Client: The target, acylphosphatase from Syntrophotalea carbinolica, ends in a phenylalanine that lies within the binding site. How does my 86-residue minibinder meet it?

The target sequence is: MKPIRVKVKVNGRVQGVGFRHFTYKTAISLELTGWVRNLEDGCVEAVAEGPRQQVEEWLAALKKGPPASKVAGLTIQREIVEGVFERFEVRF

The starting binder is: SMEERLQRIAARINRELGPRLRPLGAVSRAEFADGDRIVVRVGSTDRRRPIPQFEFLTEDDFEYYSLETIIDAMAREVAREIRAAQ

In silico complex, binder last:
Amino acid sequence: MKPIRVKVKVNGRVQGVGFRHFTYKTAISLELTGWVRNLEDGCVEAVAEGPRQQVEEWLAALKKGPPASKVAGLTIQREIVEGVFERFEVRF
Amino acid sequence: SMEERLQRIAARINRELGPRLRPLGAVSRAEFADGDRIVVRVGSTDRRRPIPQFEFLTEDDFEYYSLETIIDAMAREVAREIRAAQ
């Protein structure tokens, strides 16, 4: 089964509310690789590679976010799979 | 107070991240900002071989991650950016 890769930018009340940790834990539970980081503009940006079903499940979780968050929107871009990630990481 | 704790953490980042970045040709500065954040900025020391400068924003992350984990992740990212620039 060919994996997919997506880049997502999440806007709303998403920094300082455990969003990066939530994103990381969800990705680990779905065996996805990639990364998540805060952006200076207040958004959270993430990339995930893996099977389509697991990536879609991960995206659905991000739309909800952790309890303290309020997700206003997601911008999702499909990218070419590069296969360079060994794990899912939080970037600081 | 939270502000005093964040100021001490910023000082520790400066003390501990700097030596890890020096062999990579990078320097860093962590500063307390906005009452509840630490901003970490990284730059190149080699004008003939610049590395991407980037900003790390650490907020409530200290409730989820140890300082050592954060510092290690920052150093790993700088190393990755240097390799990508070669």

Consultant: The structures and effects here all come from prediction, with no binding measurements behind them. That residue, target Phe92, is surrounded by binder Asp61, Tyr65, Ile70, Ala73 and Met74. The binder's second helix faces target Gly16, Gly18, Arg20 and His21, while its third forms salt bridges with target Glu89 and Arg91. Substitutions are always in the binder, and each mutant is compared with the reference, the best design so far.

Client: What does Ser1Glu/Asp60Glu/Tyr64Glu/Ala73Met do?

Consultant: It ranks lower than the start, which remains the reference. Originally, binder Asp60 rests against target Gly16, Tyr64 against Gly18 and His21, and Ala73 against Phe92, while Ser1 has no lasting contact. The mutant cannot be placed reliably. Trading an aromatic ring for a charge may cost packing, but the substitutions cannot be judged separately.

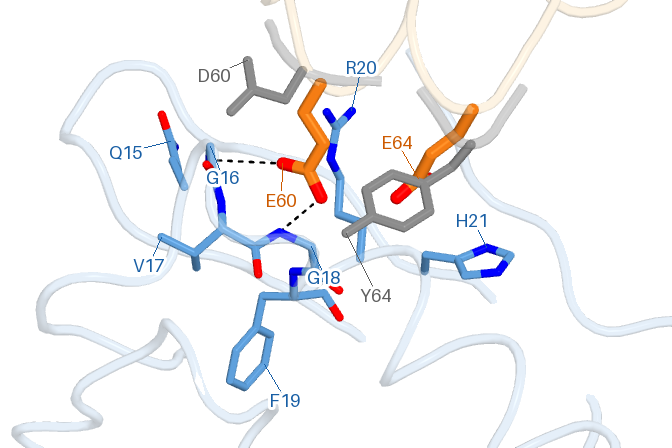
Asp60Glu and Tyr64Glu beside target Gln15 through His21, with old side chains gray, new ones orange and target residues blue. These views use one predicted model apiece and draw its polar contacts as dashes; the discussion ignores those that don't recur across predictions.

Client: And Asp36Asn/Phe54Thr/Tyr64Phe?

Consultant: This mutant is predicted to bind far better and becomes the reference. On the second helix, Phe64 keeps a ring against target His21, without the hydroxyl or the Gly18 contact. Binder positions 36 and 54 have no steady partner before or after. Binder Arg37, however, gains hydrogen bonds to target Gln15 and the backbone of Leu39 and Glu40. That added anchoring may explain the gain, though no single substitution can take the credit.

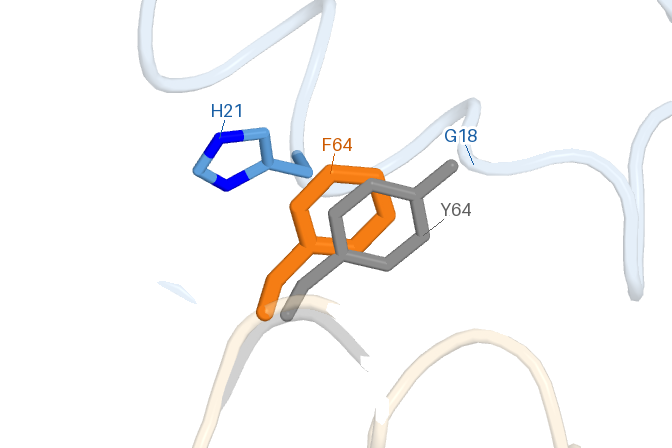
Tyr64Phe with target Gly18 and His21.

Client: How does Arg37Lys/Phe56Val/Asp60Glu/Phe64Leu compare?

Consultant: It ranks far lower and is dropped. In the reference, binder Arg37 makes those new hydrogen bonds, the Phe56 backbone bonds to target Arg20 and Asn38, Asp60 bonds to the target's Gly18 backbone, and Phe64 meets His21. Altering them together may be too disruptive, but no dependable arrangement emerges to show what fails.

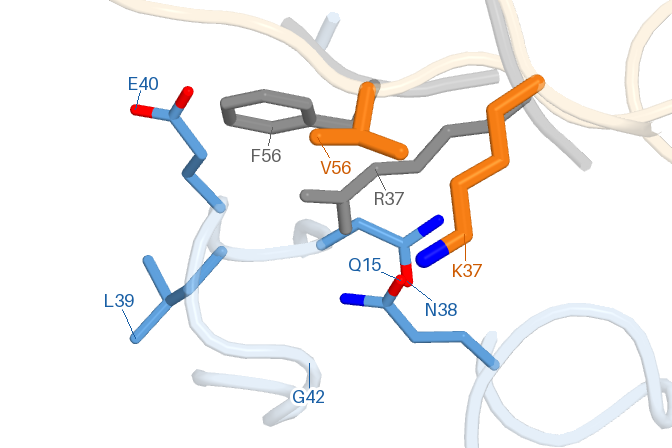
Phe56Val and Arg37Lys near target Gln15, Asn38, Leu39 and Glu40.

Client: What about Tyr65Ser/Glu77Leu?

Consultant: Predicted binding is about the same, so the reference stays. In the loop after the second helix, Ser65 loses tyrosine's hydrogen bond to target His21 and only grazes Phe92. On the third helix, Leu77 still lies against target Arg91 but cannot form glutamate's salt bridge. Neither polar interaction seems essential here.

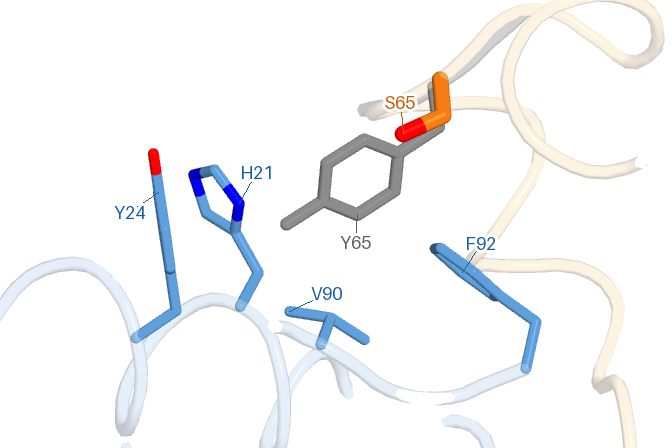
Tyr65Ser among target His21, Tyr24, Val90 and Phe92.

Client: What happens with Phe56Tyr/Met74Arg/Arg76Pro/Arg80Tyr?

Consultant: The calculation strongly disfavors it. The reference has binder Phe56 along target Asn38 to Glu40, Met74 against Phe92, Arg76 near the similarly charged Arg87, and Arg80 paired with Glu89. The mutant's placement is uncertain. Proline could distort the third helix, and arginine could suit the nonpolar surroundings of Phe92 poorly.

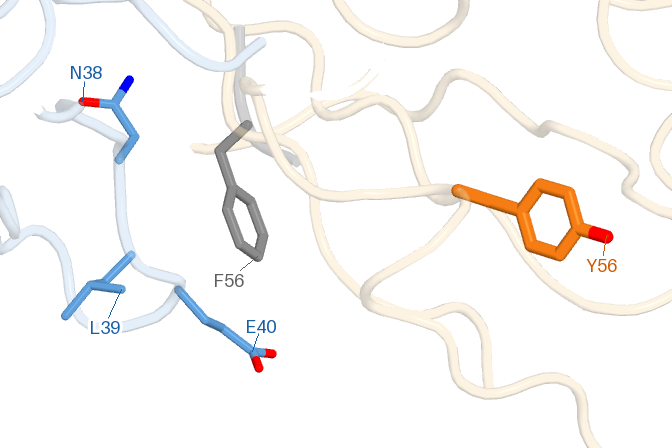
Phe56Tyr laid onto the reference pose, beside target Asn38, Leu39 and Glu40.

Client: And Phe56Val/Glu77Arg?

Consultant: This pair is predicted to strengthen binding and is carried forward. In its loop, the smaller Val56 keeps the backbone hydrogen bond to target Asn38 but loses that to Arg20. Arg77 reaches the backbone of target Phe92, despite lying against positive Arg91.

Elsewhere, salt bridges appear from binder Arg41 to target Glu40 and from binder Glu55 to the target's Arg37. The binder's own Arg37 loses its bonds to Gln15 and Leu39, and its Asp61 leaves Phe92. The gains apparently outweigh the losses, although either substitution could be responsible.

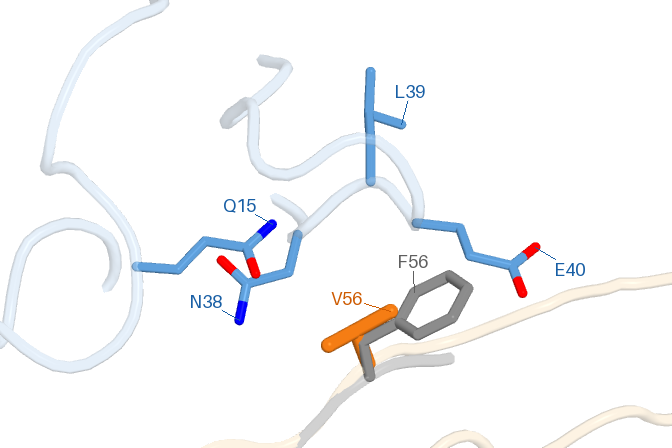
Phe56Val with target Gln15, Asn38, Leu39 and Glu40.

Client: Where does Asp61Thr/Ala73Val/Glu81Met rank?

Consultant: Far lower than the new reference. Thr61 touches target Phe92 and hydrogen-bonds to Arg20, replacing aspartate's salt bridge. Val73 makes fuller contact with Phe92, while Met81 gives up a marginal contact with target Arg91. Binder Glu55 also loses its bridge. Extra nonpolar contact seems insufficient to repay the lost charge pairing.

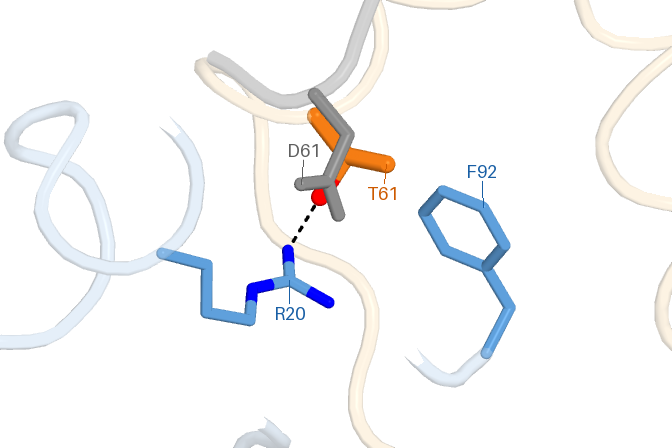
Asp61Thr with target Arg20 and Phe92.

Client: What does Pro19Ala/Ala85Leu change?

Consultant: The ranking is essentially unchanged, and neither substitution is kept. These positions, on the first and third helices, have no sustained contact with the target in either design, which fits the result.

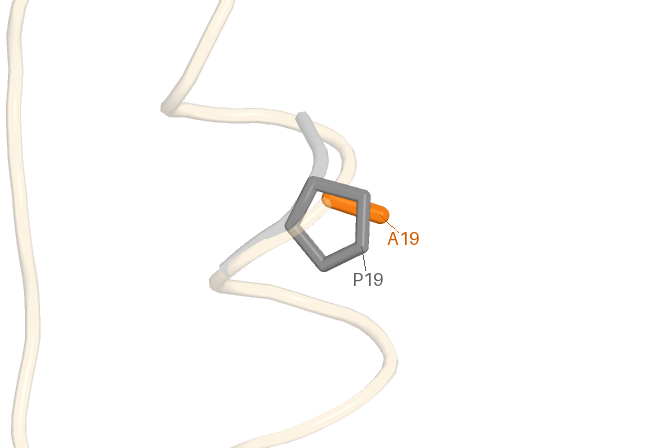
Pro19Ala, with no target residue near enough to be drawn.

Client: How about Asp61Glu/Phe64Ser/Met74Ala?

Consultant: It is predicted to bind far worse. Glu61 preserves the salt bridge to target Arg20, and binder Val56 regains its backbone bond there. Ser64 still touches target His21 but offers no ring, and Ala74 hardly reaches Phe92, where methionine fits snugly. Lost nonpolar surface is a plausible cause, though the longer acid may also contribute.

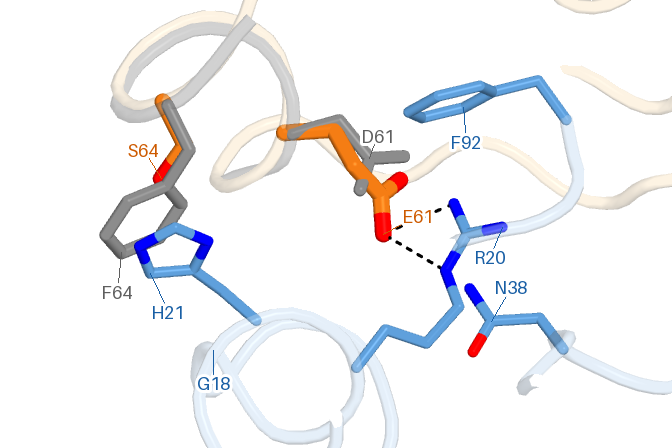
Asp61Glu and Phe64Ser near target Gly18, Arg20, His21, Asn38 and Phe92.

Client: And Arg41Leu/Phe64Leu?

Consultant: That mutant is disfavored by the calculation. On the second strand, Leu41 loses the salt bridge to target Glu40. Leu64 stays against His21, although it may match that flat ring less well than phenylalanine. Either could matter, and new contacts from binder Thr58 and Asp60 to target Arg20, and from binder Asp61 to Phe92, do not compensate.

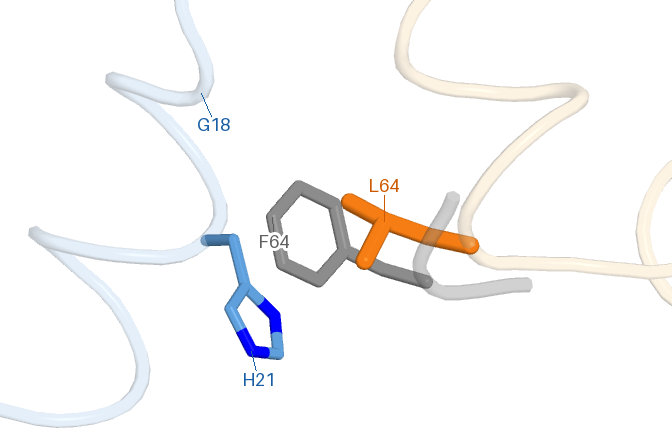
Phe64Leu with target Gly18 and His21.

Client: What is the prediction for Gln53Glu/Ile70Met/Arg77Asp?

Consultant: It is predicted to weaken binding greatly. Asp77 loses arginine's contacts with target Arg91 and Phe92 and puts a negative charge near Glu89, which suggests repulsion. Met70 maintains contact with Phe92, and Glu53 loses a faint one with Arg91. Binder Glu55's bridge also disappears, and binder Arg80 approaches target Arg91, so the penalty may be shared.

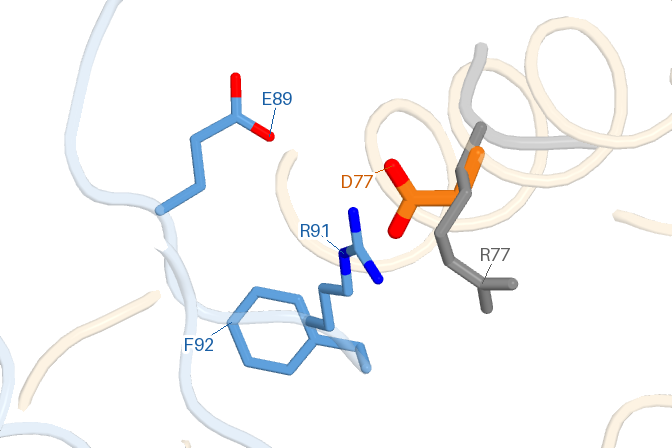
Arg77Asp beside target Glu89, Arg91 and Phe92.

Client: How does Phe64Ser/Tyr65Trp/Ile70Ser/Met74Ile fare?

Consultant: It ranks far lower, without a trustworthy bound structure. In the reference, binder Phe64 and Tyr65 engage target His21, while Tyr65, Ile70 and Met74 enclose Phe92. The serines remove nonpolar bulk and the other substitutions reshape what remains, which probably spoils the fit around those rings.

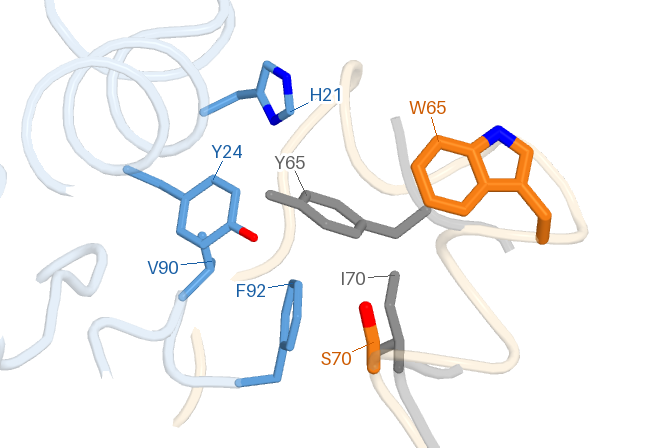
Tyr65Trp and Ile70Ser laid onto the reference pose, near target His21, Tyr24, Val90 and Phe92.

Client: And Leu57Pro/Arg77Leu?

Consultant: This one is predicted to bind much worse, and its contacts are unresolved. Binder Leu57 normally leans on target Phe92, whose backbone Arg77 hydrogen-bonds. Proline would constrain the loop beside Val56 and remove a backbone hydrogen-bond donor. Leucine at 77 is tolerated alongside Tyr65Ser, so proline is the likelier cause.

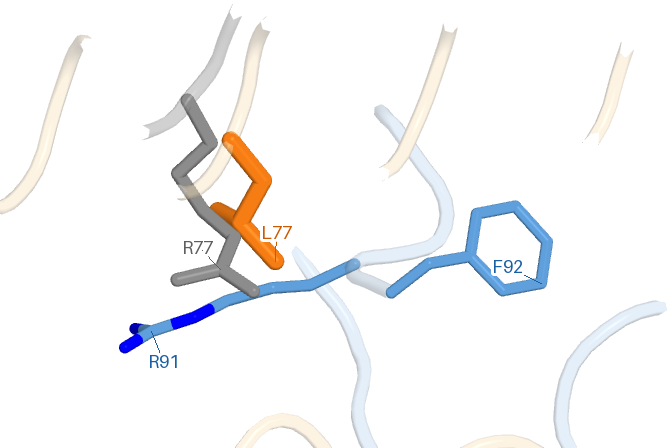
Arg77Leu laid onto the reference pose, with target Arg91 and Phe92.

Client: What about Asp61Trp/Arg77Leu?

Consultant: It is heavily disfavored by the calculation, with no convincing placement. Besides removing arginine's bond to target Phe92, it replaces the small acid paired with target Arg20 by a bulky neutral ring. Both lost charge and crowding are plausible.

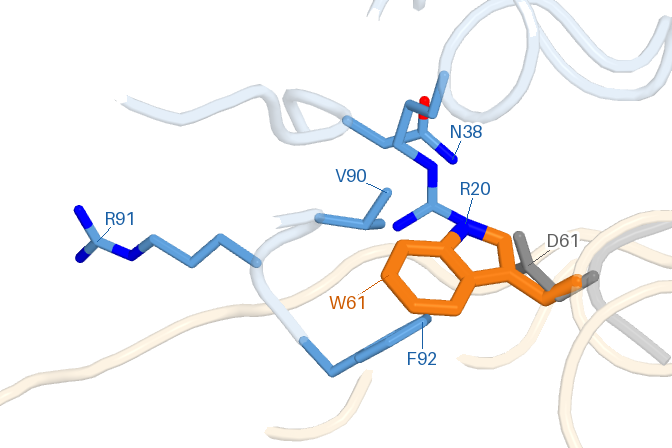
Asp61Trp laid onto the reference pose, among target Arg20, Asn38 and Val90 through Phe92.

Client: And Arg37Lys/Arg77Leu?

Consultant: It ranks about level with the reference, which stays. Lys37 loses the bond to target Glu40's backbone and merely brushes Gln15 and Glu40. Leu77 retains contact with Arg91 but not Phe92, while binder Val56 regains its backbone bond to Arg20. This tolerance points toward Leu57Pro and Asp61Trp as the main liabilities in the preceding mutants.

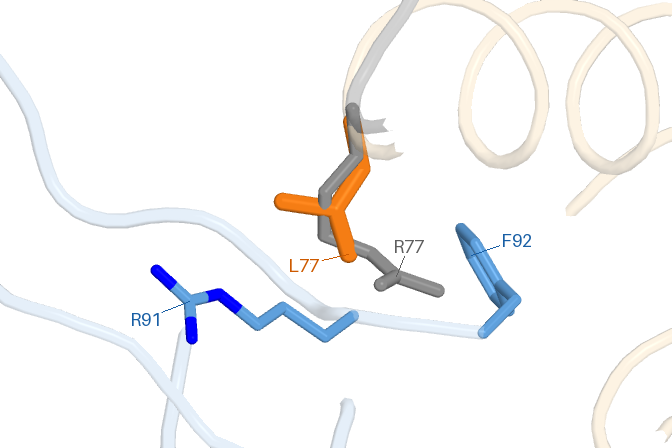
Arg77Leu beside target Arg91 and Phe92.

Client: What does Arg37Gln/Val39Ile/Glu59Val do?

Consultant: The calculation has no real preference, so it is not kept. On the second strand, Gln37 holds the target's Glu40 backbone and adds a hydrogen bond to Gln15, while Ile39 meets Glu40 more fully than valine. Position 59 has no steady contact either way. Binder Thr58 trades contact with target Gly16 for bonds to Arg20 and Asn38. The contacts alone do not explain the lack of gain.

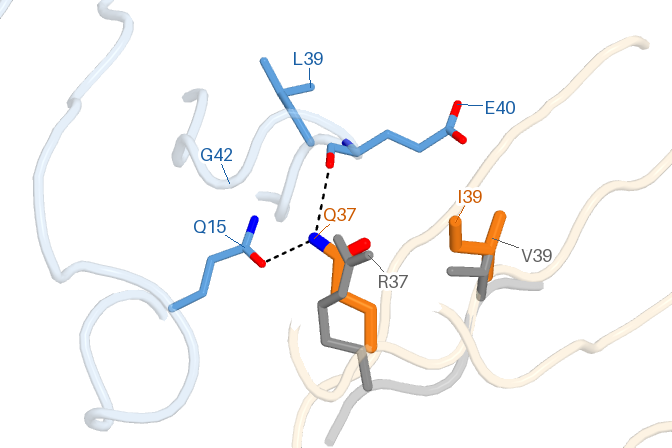
Arg37Gln and Val39Ile near target Gln15, Leu39, Glu40 and Gly42.

Client: How about Arg37Gln/Pro52Ser/Glu55Pro/Thr69Glu?

Consultant: It ranks higher and becomes the reference. Gln37 again bonds to target Gln15 and the Glu40 backbone. Pro55 stays against Phe92 but gives up glutamate's contacts with target Arg37 and Arg91. Positions 52 and 69 have no regular partner before or after. Binder Val39, Val56 and Thr58 gain contacts with target Glu40, Leu39 and Arg20, respectively. Proline may steady the loop, but that is an inference; Arg37Gln also occurs in the preceding, neutral mutant, so it cannot simply be credited.

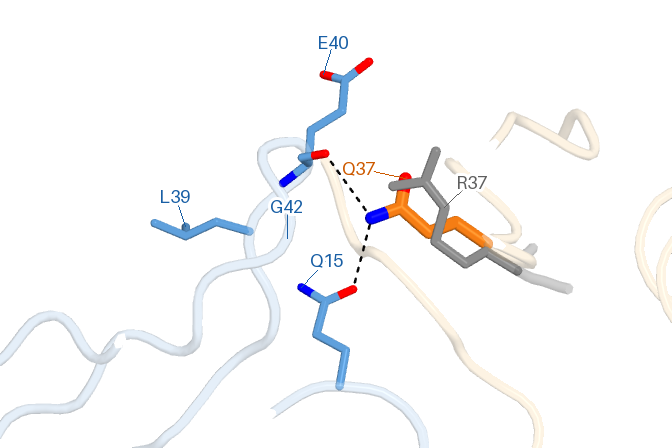
Arg37Gln with target Gln15, Leu39, Glu40 and Gly42.

Client: What happens with Leu57Pro/Asp61Pro/Arg77Leu?

Consultant: Binding is predicted to weaken sharply, and no reliable complex emerges. The substitutions remove side chains that meet target Phe92, Arg20 and Arg91. Prolines in the loop and second helix may also distort the backbone that presents neighboring residues.

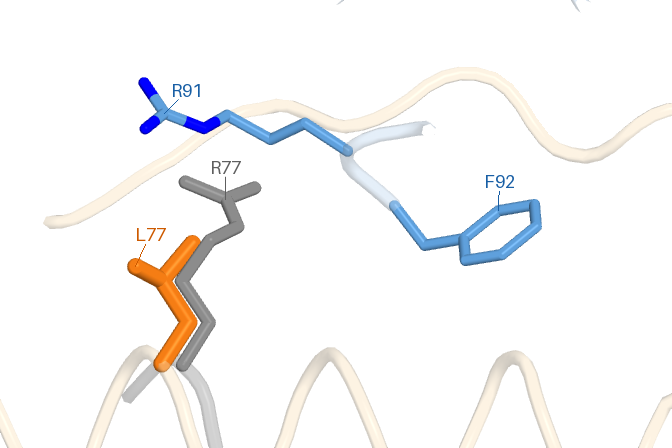
Arg77Leu laid onto the reference pose, next to target Arg91 and Phe92.

Client: And Asp60Glu/Asp61Leu/Arg80Glu?

Consultant: It ranks far lower, with its position on the target uncertain. In the reference, binder Asp60 hydrogen-bonds to the backbone of target Val17 and Gly18, both aspartates pair with Arg20, and binder Arg80 pairs with Glu89. Glu60 may be too long for that loop, Leu61 has no charge, and Glu80 could repel its former partner.

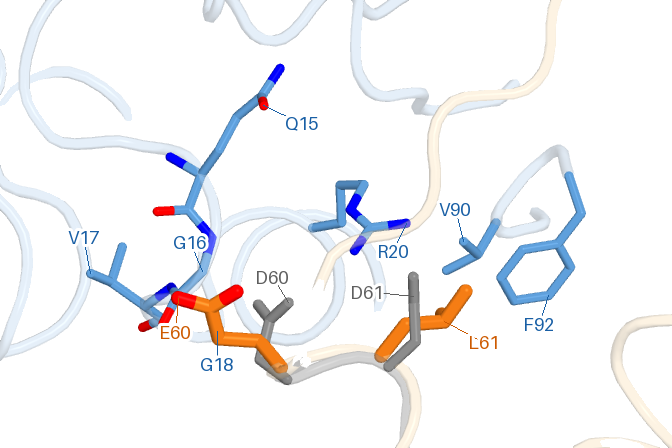
Asp60Glu and Asp61Leu laid onto the reference pose, near target Gln15 through Gly18, Arg20 and Phe92.

Client: Which design comes out best overall?

Consultant: The one carrying Asp36Asn/Arg37Gln/Pro52Ser/Phe54Thr/Glu55Pro/Phe56Val/Tyr64Phe/Thr69Glu/Glu77Arg. It is predicted to bind far better than the start, with a confidently modelled interface.

Its sequence is: SMEERLQRIAARINRELGPRLRPLGAVSRAEFADGNQIVVRVGSTDRRRPISQTPVLTEDDFEFYSLEEIIDAMARRVAREIRAAQ

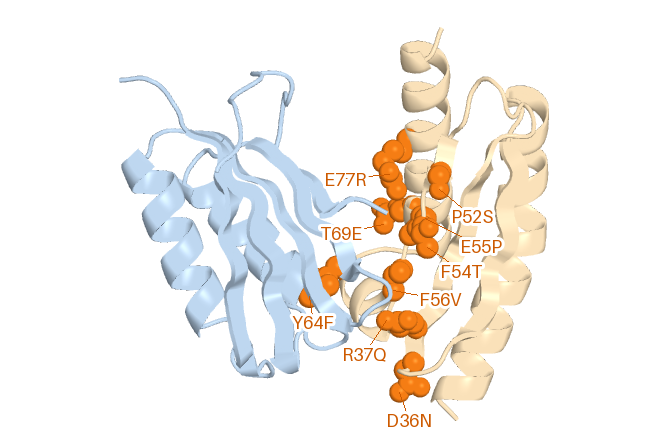
The final complex, with the target pale blue, the binder pale orange and side chains that differ from the start as orange spheres.

Client: So what does this target want from a binder?

Consultant: The predictions favor a nonpolar enclosure for target Phe92, built from binder Pro55, Leu57, Tyr65, Ile70 and Met74, and a phenylalanine at 64 against target His21. They favor short acids at 60 and 61 to pair with target Arg20, with Asp60 also accepting hydrogen bonds from the glycine-rich loop.

Along target Asn38 to Glu40, the favored design uses the backbone of binder Val56, hydrogen-bonding side chains at 37 and 58, valine at 39 and a positive Arg41. Near the target's tail, binder Arg80 pairs with Glu89 and Arg77 reaches the Phe92 backbone. There is some latitude: mutants with lysine at 37, serine at 65 or leucine at 77 can hold their rank.

The predictions argue against replacing either aspartate, shrinking 64, 70 or 74, placing aspartate at 77 or glutamate at 80 near target Glu89, and putting proline at 57 or within the contacting helices. Since every mutant combines substitutions, these preferences are inferred from patterns across designs.